Biochemist: The target is a PqiC family protein from Castellaniella sp., and the sequence may be only one domain of it.
Target sequence: MQQWKWALGGVVLGLLGGCASLPTQYFSLASPGQIAAAGSDALPWSADYGMRLKVVSIPAEVNRLQLLVRDPAADPSVEILNQSLWAAPLGDQLQSALAAQVSTLLGAPDLQQMTVSPSMPVRDIKLRITRFELIWGQGTRLDAVWVDQPPGQNPARLCQAHISTVGTQPEVASLVEHQRQALHQLAASIAGAGVPVGSPVSGLVLKGGCT
Starting binder, a 94-residue minibinder: DADTFESLKDEIIKLFANIDDLDEDGLDELLSLLRAARKYLDDNEPDGDVLSVFSFFDGDDDDDEDASEEALESAKDTLDFLEDVVEEAKEEHQ

Predicted starting complex, target first:
Amino acid sequence: MQQWKWALGGVVLGLLGGCASLPTQYFSLASPGQIAAAGSDALPWSADYGMRLKVVSIPAEVNRLQLLVRDPAADPSVEILNQSLWAAPLGDQLQSALAAQVSTLLGAPDLQQMTVSPSMPVRDIKLRITRFELIWGQGTRLDAVWVDQPPGQNPARLCQAHISTVGTQPEVASLVEHQRQALHQLAASIAGAGVPVGSPVSGLVLKGGCT
Amino acid sequence: DADTFESLKDEIIKLFANIDDLDEDGLDELLSLLRAARKYLDDNEPDGDVLSVFSFFDGDDDDDEDASEEALESAKDTLDFLEDVVEEAKEEHQ
């Protein structure tokens, strides 16, 4: 009689111990070390103006904590990853990363991080992310449109960029890294640097222009 | 027709370049042009032969049929974005 109780207790305990879930992973678009190294040497005093950059909006589908990934074999279905989250709201990450990178590339202080900005001309950039896609087995898409308003009485310009990458690795981290590289190219386009950024990701294509 | 959209586009670019100098009436005019251009794109499904006219940006290569559809989508996204920018500017005048 007691052997049966011990045997049943052991089986129940074993079953309960077998239900471990995968840990949640948090992803960031920022790469401060890479940005700091490039900016500190490249553009320390290029501009006599400050800059202000605002991401006005992002696509509604990706305005969430969970990463959204597309699978072409399951189109039009999308996959919302409950264990792969943005470390902060995606729009805030995009604005912070772009502002830091563009400020570095221009050699212009980010006025949104300053308490007072007297007498300094302002370059104002308002940007909308129109496409932000992570695609299993294909890569990434990053599209943006922005208004670039130079300091002084210079006319505003309307600009766009369409950036794609090719990636076939099965990990979310690889897709996020592709988008980090695309985001760096977007920052370069906004800054007008025309800089050939060495890309560690394959198949990066940039199209765009301004009025 | 395509001449109508190109005329709207040119006027939009002209007014938008000086957006900081526009008063409330100028902002209302710009918004009206943006809405008219957006309506033109909604009402007209141009074939590949005319899709190149929908580009706001110089130097687009529109020989590819996929690139032409991307140009149309980009034009719609651009007009929607510009409407939001102008509406924000109008709120700041009030």
């Amino acid at each position: 009689m007691q052997q049966w109780k011990w045997a049943l207790g052991g089986v129940v305990l074993g079953l309960l111990g077998g239900c471990a879930s995968l840990p949640t992973q948090y992803f960031s678009l920022a790469s401060p070390g890479q940005i700091a190294a490039a900016g500190s040497d490249a553009l320390p005093w290029s501009a006599d103006y400050g800059m202000r950059l605002k991401v006005v909006s992002i696509p509604a589908e990706v305005n969430r904590l969970q990463l959204l990934v597309r699978d072409p074999a399951a189109d039009p279905s999308v996959e919302i990853l409950n264990q792969s989250l943005w470390a902060a709201p995606l729009g805030d990450q995009l604005q912070s990363a772009l502002a830091a990178q563009v400020s570095t590339l221009l050699g212009a202080p980010d006025l949104q991080q300053m308490t007072v900005s007297p007498s300094m001309p302002v370059r104002d950039i308002k940007l909308r992310i129109t496409r932000f896609e992570l695609i299993w087995g294909q890569g990434t898409r990053l599209d943006a449109v922005w208004v670039d308003q130079p300091p002084g009485q210079n006319p505003a310009r309307l600009c766009q960029a369409h950036i794609s990458t090719v990636g076939t690795q099965p990990e979310v981290a690889s897709l996020v890294e592709h988008q980090r590289q695309a985001l760096h190219q977007l920052a370069a386009s906004i800054a007008g640097a025309g800089v050939p950024v060495g890309s560690p990701v394959s198949g990066l294509v940039l199209k765009g222009g301004c009025t | 027709d395509a001449d109508t959209f190109e005329s709207l586009k040119d006027e939009i670019i002209k007014l938008f370049a000086n957006i900081d100098d526009l008063d409330e009436d100028g902002l209302d005019e710009l918004l009206s042009l943006l809405r008219a251009a957006r309506k033109y794109l909604d009402d007209n499904e141009p074939d590949g032969d005319v899709l190149s006219v929908f580009s706001f940006f110089d130097g687009d290569d529109d020989d590819d049929e996929d690139a032409s559809e991307e140009a149309l989508e980009s034009a719609k996204d651009t007009l929607d974005f510009l409407e939001d920018v102008v509406e924000e500017a109008k709120e700041e005048h009030q």
Every structure and every effect on binding we discuss is a computed prediction; none of it has been measured. First round: if the binder carried L22F + L30A + A67V + L79F, would its binding to the target get stronger?

Structural biologist: No, it is predicted to weaken instead, and by a lot, so the starting design remains the best. None of the four original residues, in a loop (L22, A67) or a helix (L30, L79), holds a steady contact with the target. The variant can't be placed on the target with any confidence, so there are no new contacts to read, and the cause stays open.

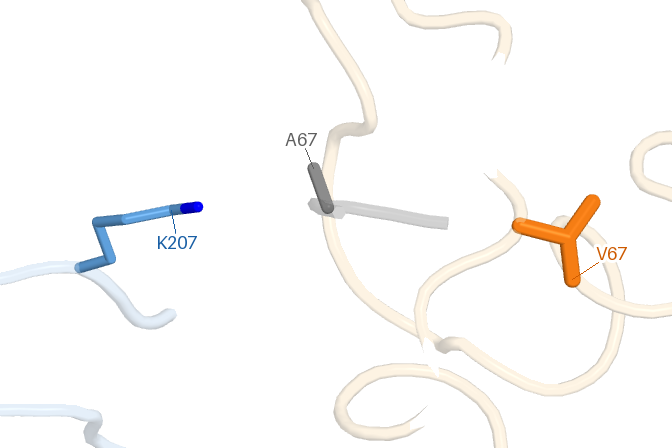
Close-up of A67V laid onto the earlier design's pose, near the target's K207, with the old side chain gray, the new one orange and the target blue. Here and below, any dashes link polar atoms that lie close in one sampled model; the text goes by what most predictions agree on, which may be fewer bonds.

Biochemist: Next, from that same starting design, F57Q + E70L + S74D + F81Y. Does binding rise?

Structural biologist: No, the prediction is that it falls. Loop residue F57 lies against the target's L158, C159, Q160, G209 and C210, while Q57 only grazes K207. On helix 5, S74 gives up a hydrogen bond to Q160 and D74 forms a salt bridge with K207. The binder also sits differently: F81 covered a patch from V56 through K126–R128 to V145–V147, whereas Y81 meets T130, V145, Q160 and H162, with a hydrogen bond to T130. E70 touches nothing before or after. Losing greasy contact at 57 is a plausible reason, but the swaps can't be separated. The best design so far is unchanged.

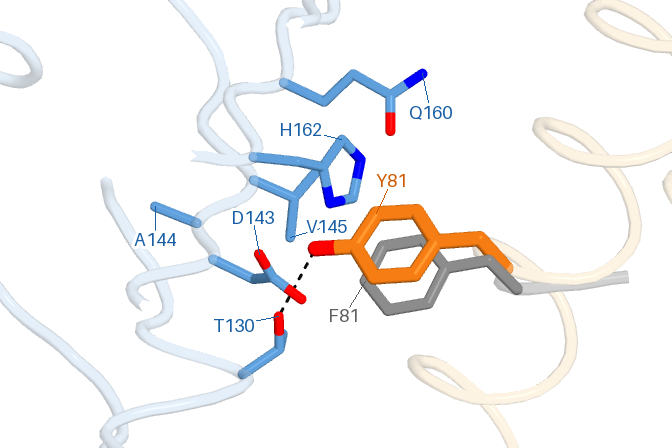
Close-up of F81Y, the old binder laid onto the new pose, with the target's T130, D143, A144, V145, Q160 and H162.

Biochemist: Take I19V + E70Q. Gain, loss or neutral?

Structural biologist: Loss, by prediction, and the swaps are dropped. I19, on helix 1, only brushes the target's Q149, and V19 does the same. On helix 5, neither E70 nor Q70 has a steady partner. The contacts don't explain this result.

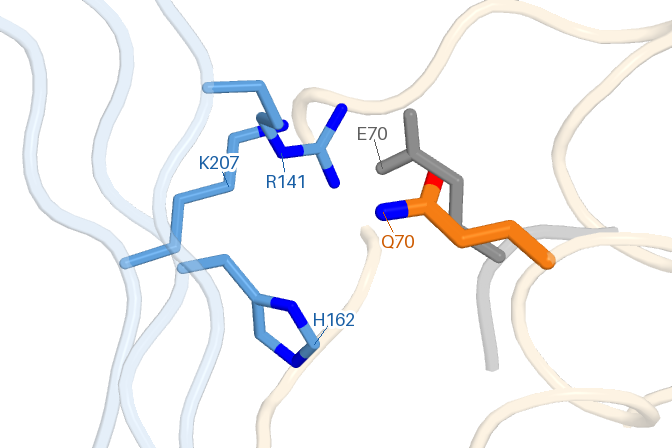
Close-up of E70Q, with the target's R141, H162 and K207.

Biochemist: Does D20N + E73D compromise binding relative to the best design so far?

Structural biologist: No, it is predicted to match it, so the starting design still leads. D20 on helix 1 hydrogen-bonds to the target's Q149, and N20 keeps that bond. That fits simple chemistry, since an amide can pair with polar Q149 much as a carboxylate can. Residue 73 is free of the target either way. Elsewhere, F57 loses L158, C159 and Q160, while F56 gains Q160 and V85 gains V147.

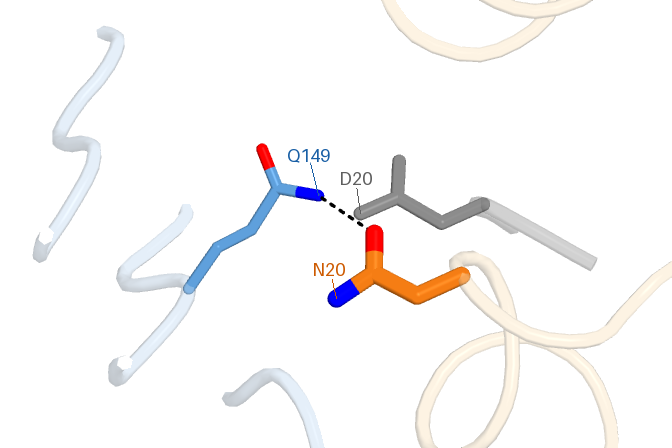
Close-up of D20N, with the target's Q149.

Biochemist: Suppose I introduce I13L + T78I. What happens to binding?

Structural biologist: Binding is predicted to increase, and this variant becomes the best design so far. L13, on helix 1, rests against the target's T211 just as I13 did. On helix 5, T78 touches L158, and I78 reaches both L158 and Q160. A greasier side chain should suit L158, which may be part of the gain, though the two swaps were never tried apart.

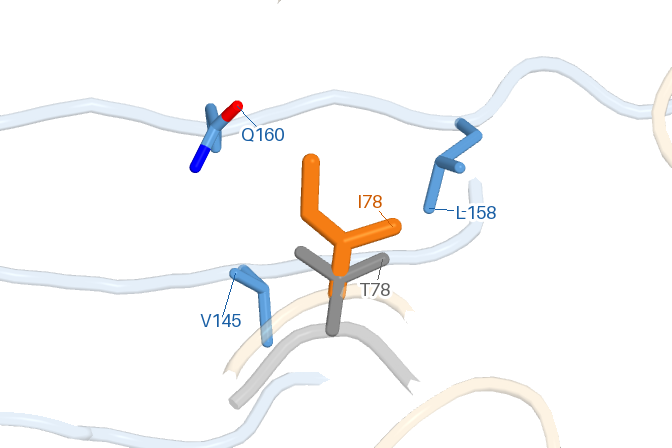
Close-up of T78I, with the target's V145, L158 and Q160.

Biochemist: Building on that, can I order E70Q + E73Y without worrying about losing binding?

Structural biologist: No, binding likely drops, according to the model, so neither swap is kept. In the current best, E70 has a salt bridge with the target's R141 and a hydrogen bond to H162; Q70 has neither. Y73 gains plenty: T130, V145, Q160 and H162, plus a hydrogen bond to the backbone of A144. D20 and E88 also pick up polar partners, Q149 and K54, but S74 loses its bond to Q160 and D77 loses T130. Giving up the charge pairing at 70 may outweigh the new contacts.

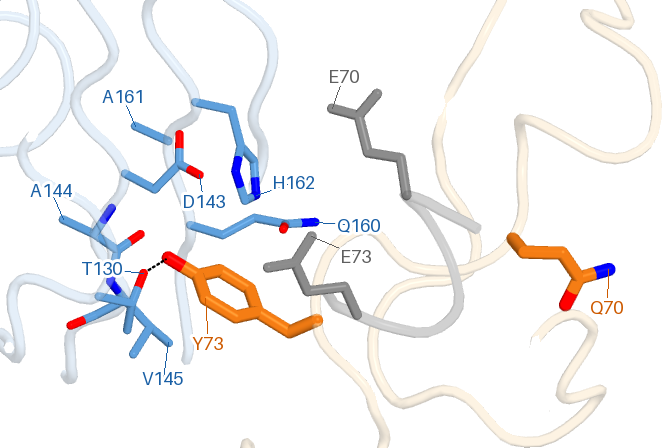
Close-up of E73Y and E70Q, with the target's T130, D143, A144, V145, Q160, A161 and H162.

Biochemist: And with F56Y + F57L + E73Y + F81E, would binding get stronger?

Structural biologist: No, it is predicted to be far weaker, and the best design stands. F81 presses against the target's L127, R128, V145, W146 and V147; E81 has a salt bridge with R128 but touches only T130 and V145 besides. The binder lands differently: Y56 moves from L158 and T211 to P196, L204 and L206, L57 leaves Q160, H162, K207 and G208 for V205, and Y73 meets G208. A charge is a poor match for the greasy patch under 81, which may contribute, but four swaps changed at once.

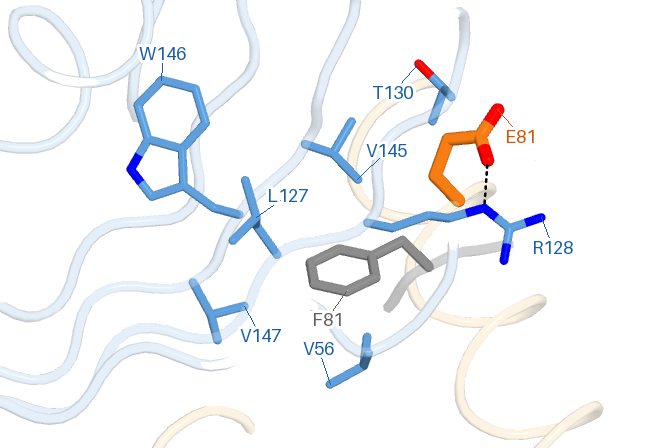
Close-up of F81E, with the target's V56, L127, R128, T130, V145, W146 and V147.

Biochemist: Determine whether binding rises after D20Y + F81L.

Structural biologist: It falls, by prediction, and the best design so far carries on without them. L81 still lies on the target's R128, V145, W146 and V147 but loses L127. Y20 brushes D124 and Q149, little more than D20 did with Q149. L13 loses T211, while D80 gains R128 and both V85 and E88 gain K126. Leucine is smaller than phenylalanine and not aromatic, so it may fill the patch less well.

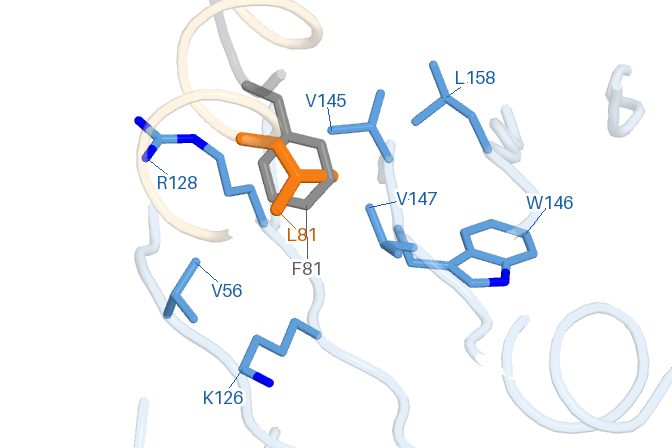
Close-up of F81L, with the target's V56, K126, R128, V145, W146, V147 and L158.

Biochemist: How would you label A17G + S74R?

Structural biologist: Neutral, as predicted, so the best design isn't replaced. A17 on helix 1 shares a backbone hydrogen bond with the target's A156. G17 only skims Q149, G152 and N154–A156, but L13 takes over the backbone bond to A156 and leaves T211. R74 hydrogen-bonds to H162 where S74 had Q160. F16 loses A156, D77 loses T130, and D20 comes near the like-charged D124. Exchanged partners may explain the even result.

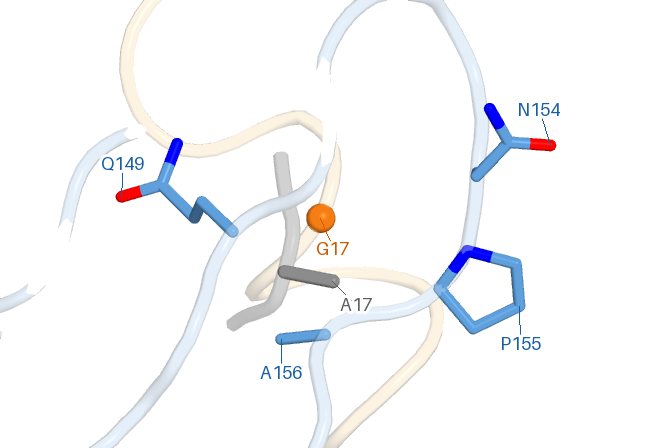
Close-up of A17G, the old binder laid onto the new pose, with the target's Q149, N154, P155 and A156.

Biochemist: Does L33N + F56I compromise binding?

Structural biologist: No, it is predicted to match the best design so far, which stays in place. Residue 33, on helix 2, is away from the target in both versions. In the loop, F56 touches the target's L158 and T211, and I56 touches C159 and Q160 instead. F16 gains R157 and L158 as L13 loses T211. One greasy side chain replaces another at 56, which may be why little changes.

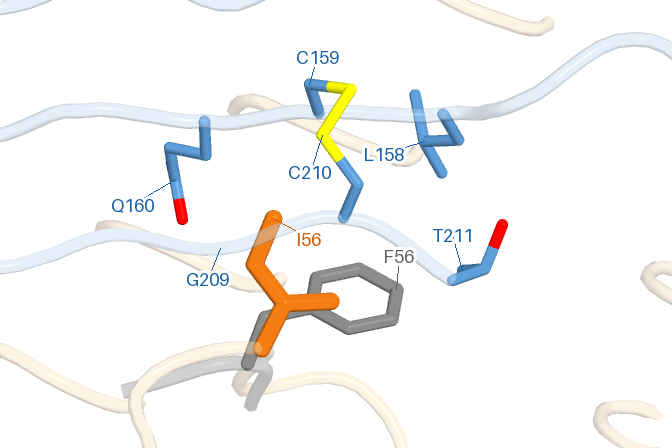
Close-up of F56I, with the target's L158, C159, Q160, G209, C210 and T211.

Biochemist: I'm considering F16L + F81E + L82F + E88A. What happens to binding?

Structural biologist: Binding is predicted to decrease sharply, and the set is discarded. All four positions work in the current best: F16 against the target's V147 and A156, F81 against L127, R128 and V145–V147, L82 against L158, and E88 in a salt bridge with K126. The variant has no trustworthy placement, so its own contacts are unknown. Putting a charge at 81 and removing one at 88 could both hurt, but no single swap can be blamed.

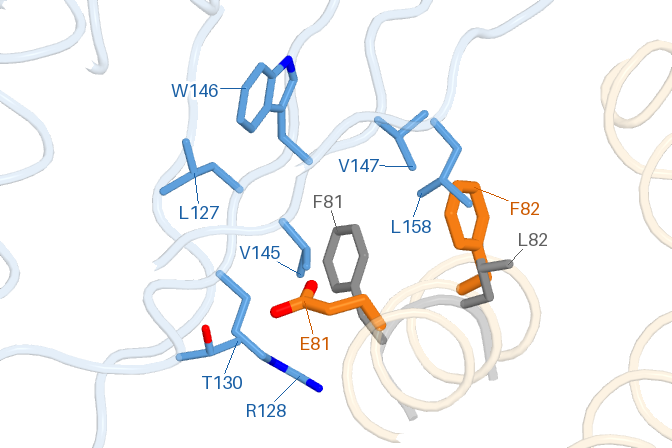
Close-up of F81E and L82F laid onto the earlier design's pose, with the target's L127, R128, T130, V145, W146, V147 and L158.

Biochemist: Can I order A17R + F57Q + D77M + F81L safely?

Structural biologist: No, the prediction is a large drop, so the best design is untouched. Q57 loses everything F57 held: the target's Q160, H162, K207 and G208. L81 again gives up L127. R17 keeps the backbone bond to A156 and adds one to the backbone of T211, and M77 stays on T130 as D77 did. F16 gains L158 and I78 gains V145. The lost greasy contact at 57 and 81 is a likely factor, though their shares are unknown.

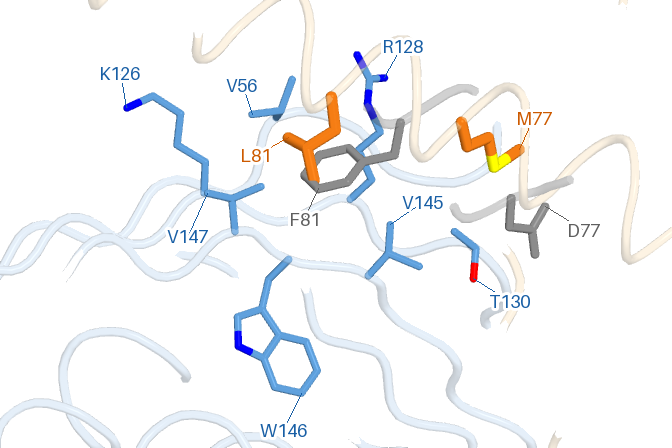
Close-up of F81L and D77M, with the target's V56, K126, R128, T130, V145, W146 and V147.

Biochemist: Would F57Y + E70A + E73N + E88D strengthen binding?

Structural biologist: No, it is predicted to weaken it, and nothing is carried forward. Y57 holds none of F57's contacts. A70 loses the salt bridge with the target's R141 and the hydrogen bond to H162, and D88 loses the salt bridge with K126, merely brushing V56. Residue 73 has no partner either way. The binder shifts: K9 gains a hydrogen bond to T211 and L13 swaps T211 for L158, while A17 and F16 lose A156 and D20 nears D124. Two lost charge pairs fit the drop, without proving its cause.

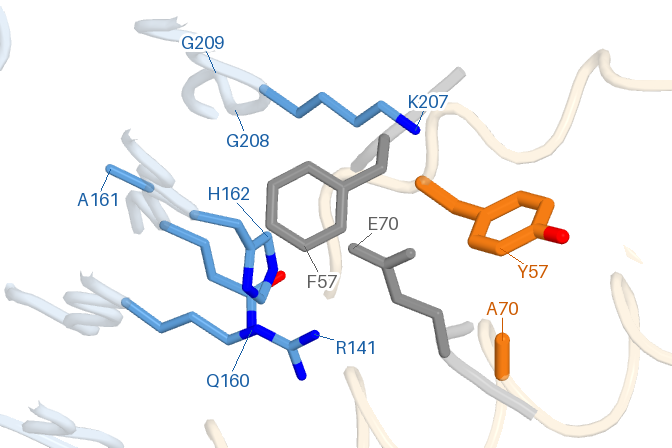
Close-up of F57Y and E70A, with the target's R141, Q160, A161, H162, K207, G208 and G209.

Biochemist: Now K14T + F56I + F57I + S74R. Does binding rise?

Structural biologist: No, it falls in the prediction, so the best design holds. Yet I57 keeps all of F57's partners, and I56 keeps L158 and T211 while adding C159 and Q160. K14 faces no target residue, nor does T14. R74 lies on the target's H162, near the like-charged R141, in place of S74's bond to Q160, and D77 loses T130. These contacts don't single out a cause.

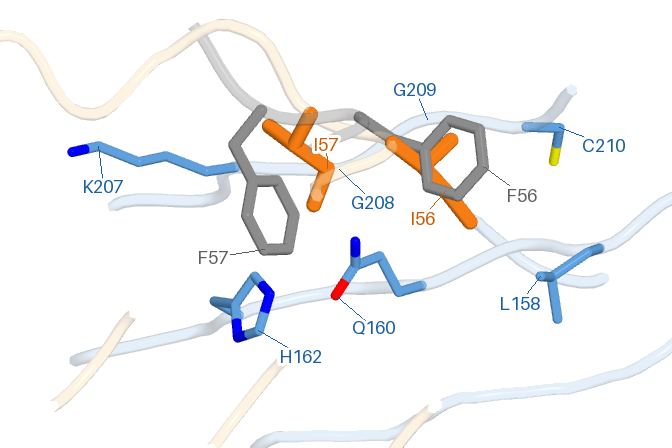
Close-up of F57I and F56I, with the target's L158, Q160, H162, K207, G208, G209 and C210.

Biochemist: Gain, loss or neutral for A17I + D77S?

Structural biologist: Loss, and a large one by prediction; both swaps are left out. I17 touches the target's Q149 and A156 but no longer has the backbone bond to A156, and S77 only grazes T130. The pose shifts: L13 loses T211 and F16 loses A156, while F54 gains L158 and F56 gains C159 and G209. Added bulk at 17 may push the helix out of place, though D77S came along too.

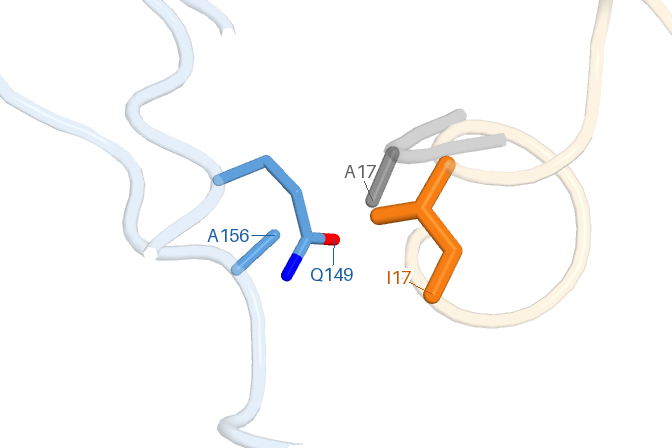
Close-up of A17I, the old binder laid onto the new pose, with the target's Q149 and A156.

Biochemist: Does F16V + D63E + E65R + S74R compromise binding?

Structural biologist: No, it's a predicted improvement, and all four swaps join the best design so far. V16 merely brushes the target's A156, where F16 also covered V147. Residues 63 and 65, on helix 4, have no partner before or after. R74 lies on H162 near R141, without S74's bond to Q160. Elsewhere, D20 gains Q149, F56 gains C159, and F54's backbone gains a hydrogen bond to Q160. Those additions may help, but the contacts don't show which swap matters.

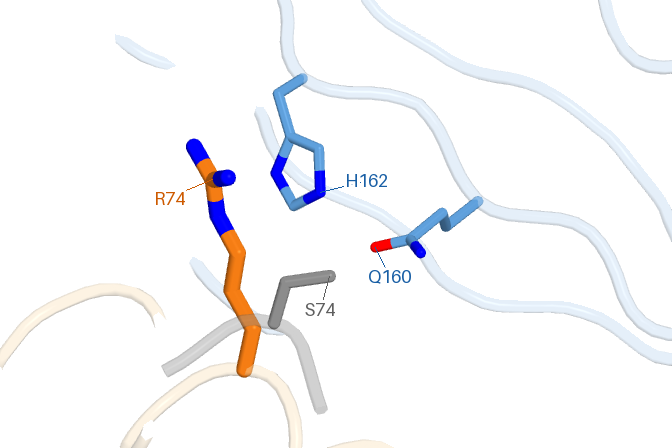
Close-up of S74R, with the target's Q160 and H162.

Biochemist: On top of those, I'd introduce D64N + E73D. What happens to binding?

Structural biologist: Binding is predicted to stay put, so the best design doesn't change. In it, D64 has a salt bridge with the target's K207 and E73 one with R131; N64 and D73 have neither. D58 also loses a backbone bond to G208, and E70 its salt bridge with R141. With so little effect, these charge pairs probably contribute little here.

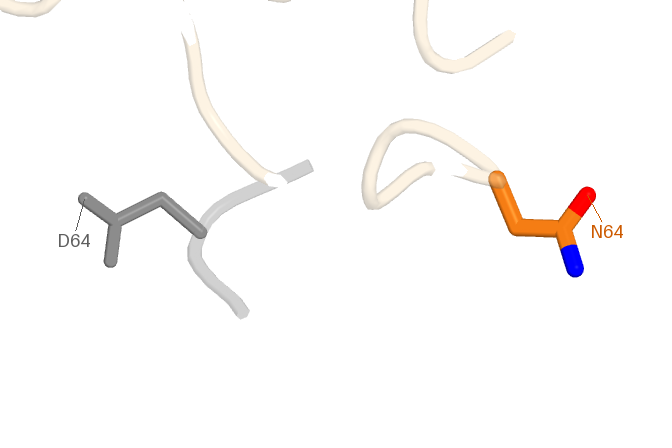
Close-up of D64N, the old binder laid onto the new pose, with no target residue close enough to be drawn.

Biochemist: Can I order A17G + S55V without losing binding?

Structural biologist: Yes, binding should improve, according to the prediction, and this becomes the best design so far. G17 loses A17's backbone bond to the target's A156, but L13 picks one up and lies against A156 and L158 instead of T211. V55, in the loop, grazes Q160 and T211, which S55 didn't reach. D20 loses Q149 and F56 loses L158. Less bulk at 17 may let L13 settle closer, though S55V shares the credit.

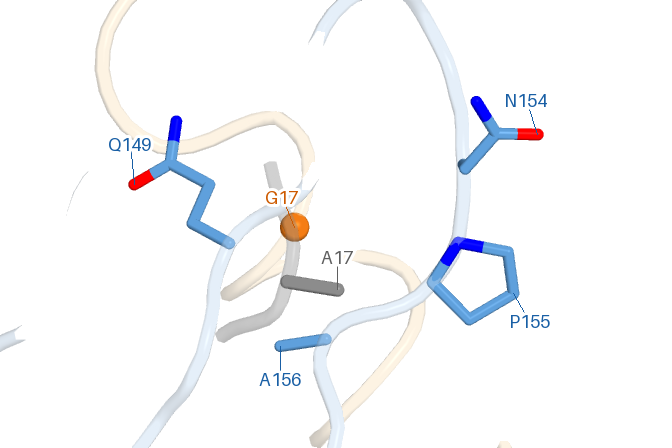
Close-up of A17G, the old binder laid onto the new pose, with the target's Q149, N154, P155 and A156.

Biochemist: So which design finishes on top?

Structural biologist: That last one, predicted to bind far better than the start. It combines I13L, F16V, A17G, S55V, D63E, E65R, S74R and T78I.
Final design: DADTFESLKDEILKLVGNIDDLDEDGLDELLSLLRAARKYLDDNEPDGDVLSVFVFFDGDDDEDRDASEEALERAKDILDFLEDVVEEAKEEHQ

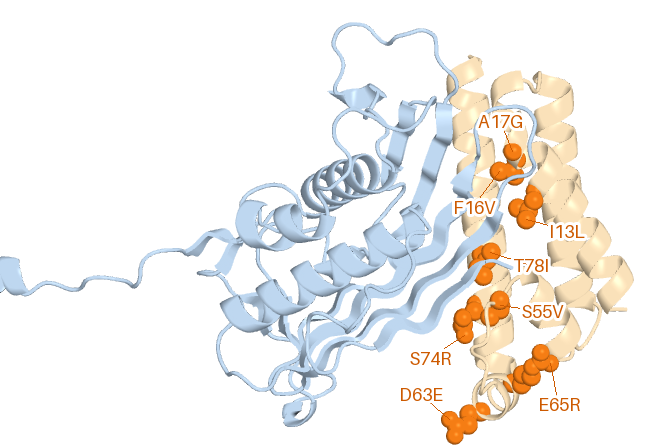
The whole final complex, target pale blue and binder pale orange, with the side chains that differ from the start as orange spheres.

Biochemist: What does this target want from a binder?

Structural biologist: The predictions favor a large aromatic at 81, against the target's K126–R128 and V145–V147. Tyrosine, leucine and glutamate there all came in losing rounds, though never alone. They favor greasy side chains at 13 and 78, facing A156 and L158, and a very small residue at 17: glycine held or gained, while isoleucine and arginine sat in the heavy losses.

Phenylalanine at 57 is the cautious choice, since every replacement came in a losing round, always with company. At 56, isoleucine was neutral once and part of a loss once. Valine at 16 and arginine at 74 are acceptable, but arginine's record is mixed.

For charge, keep acids at 84 and 88 facing R128 and K54; 84 was never varied, and both changes at 88 came in losing rounds. Keep glutamate at 70 too, though its contacts come and go. At 20, asparagine matched aspartate. Above all, avoid a charge at 81, bulk at 17, and counting contacts as proof: several rounds gained them and still lost.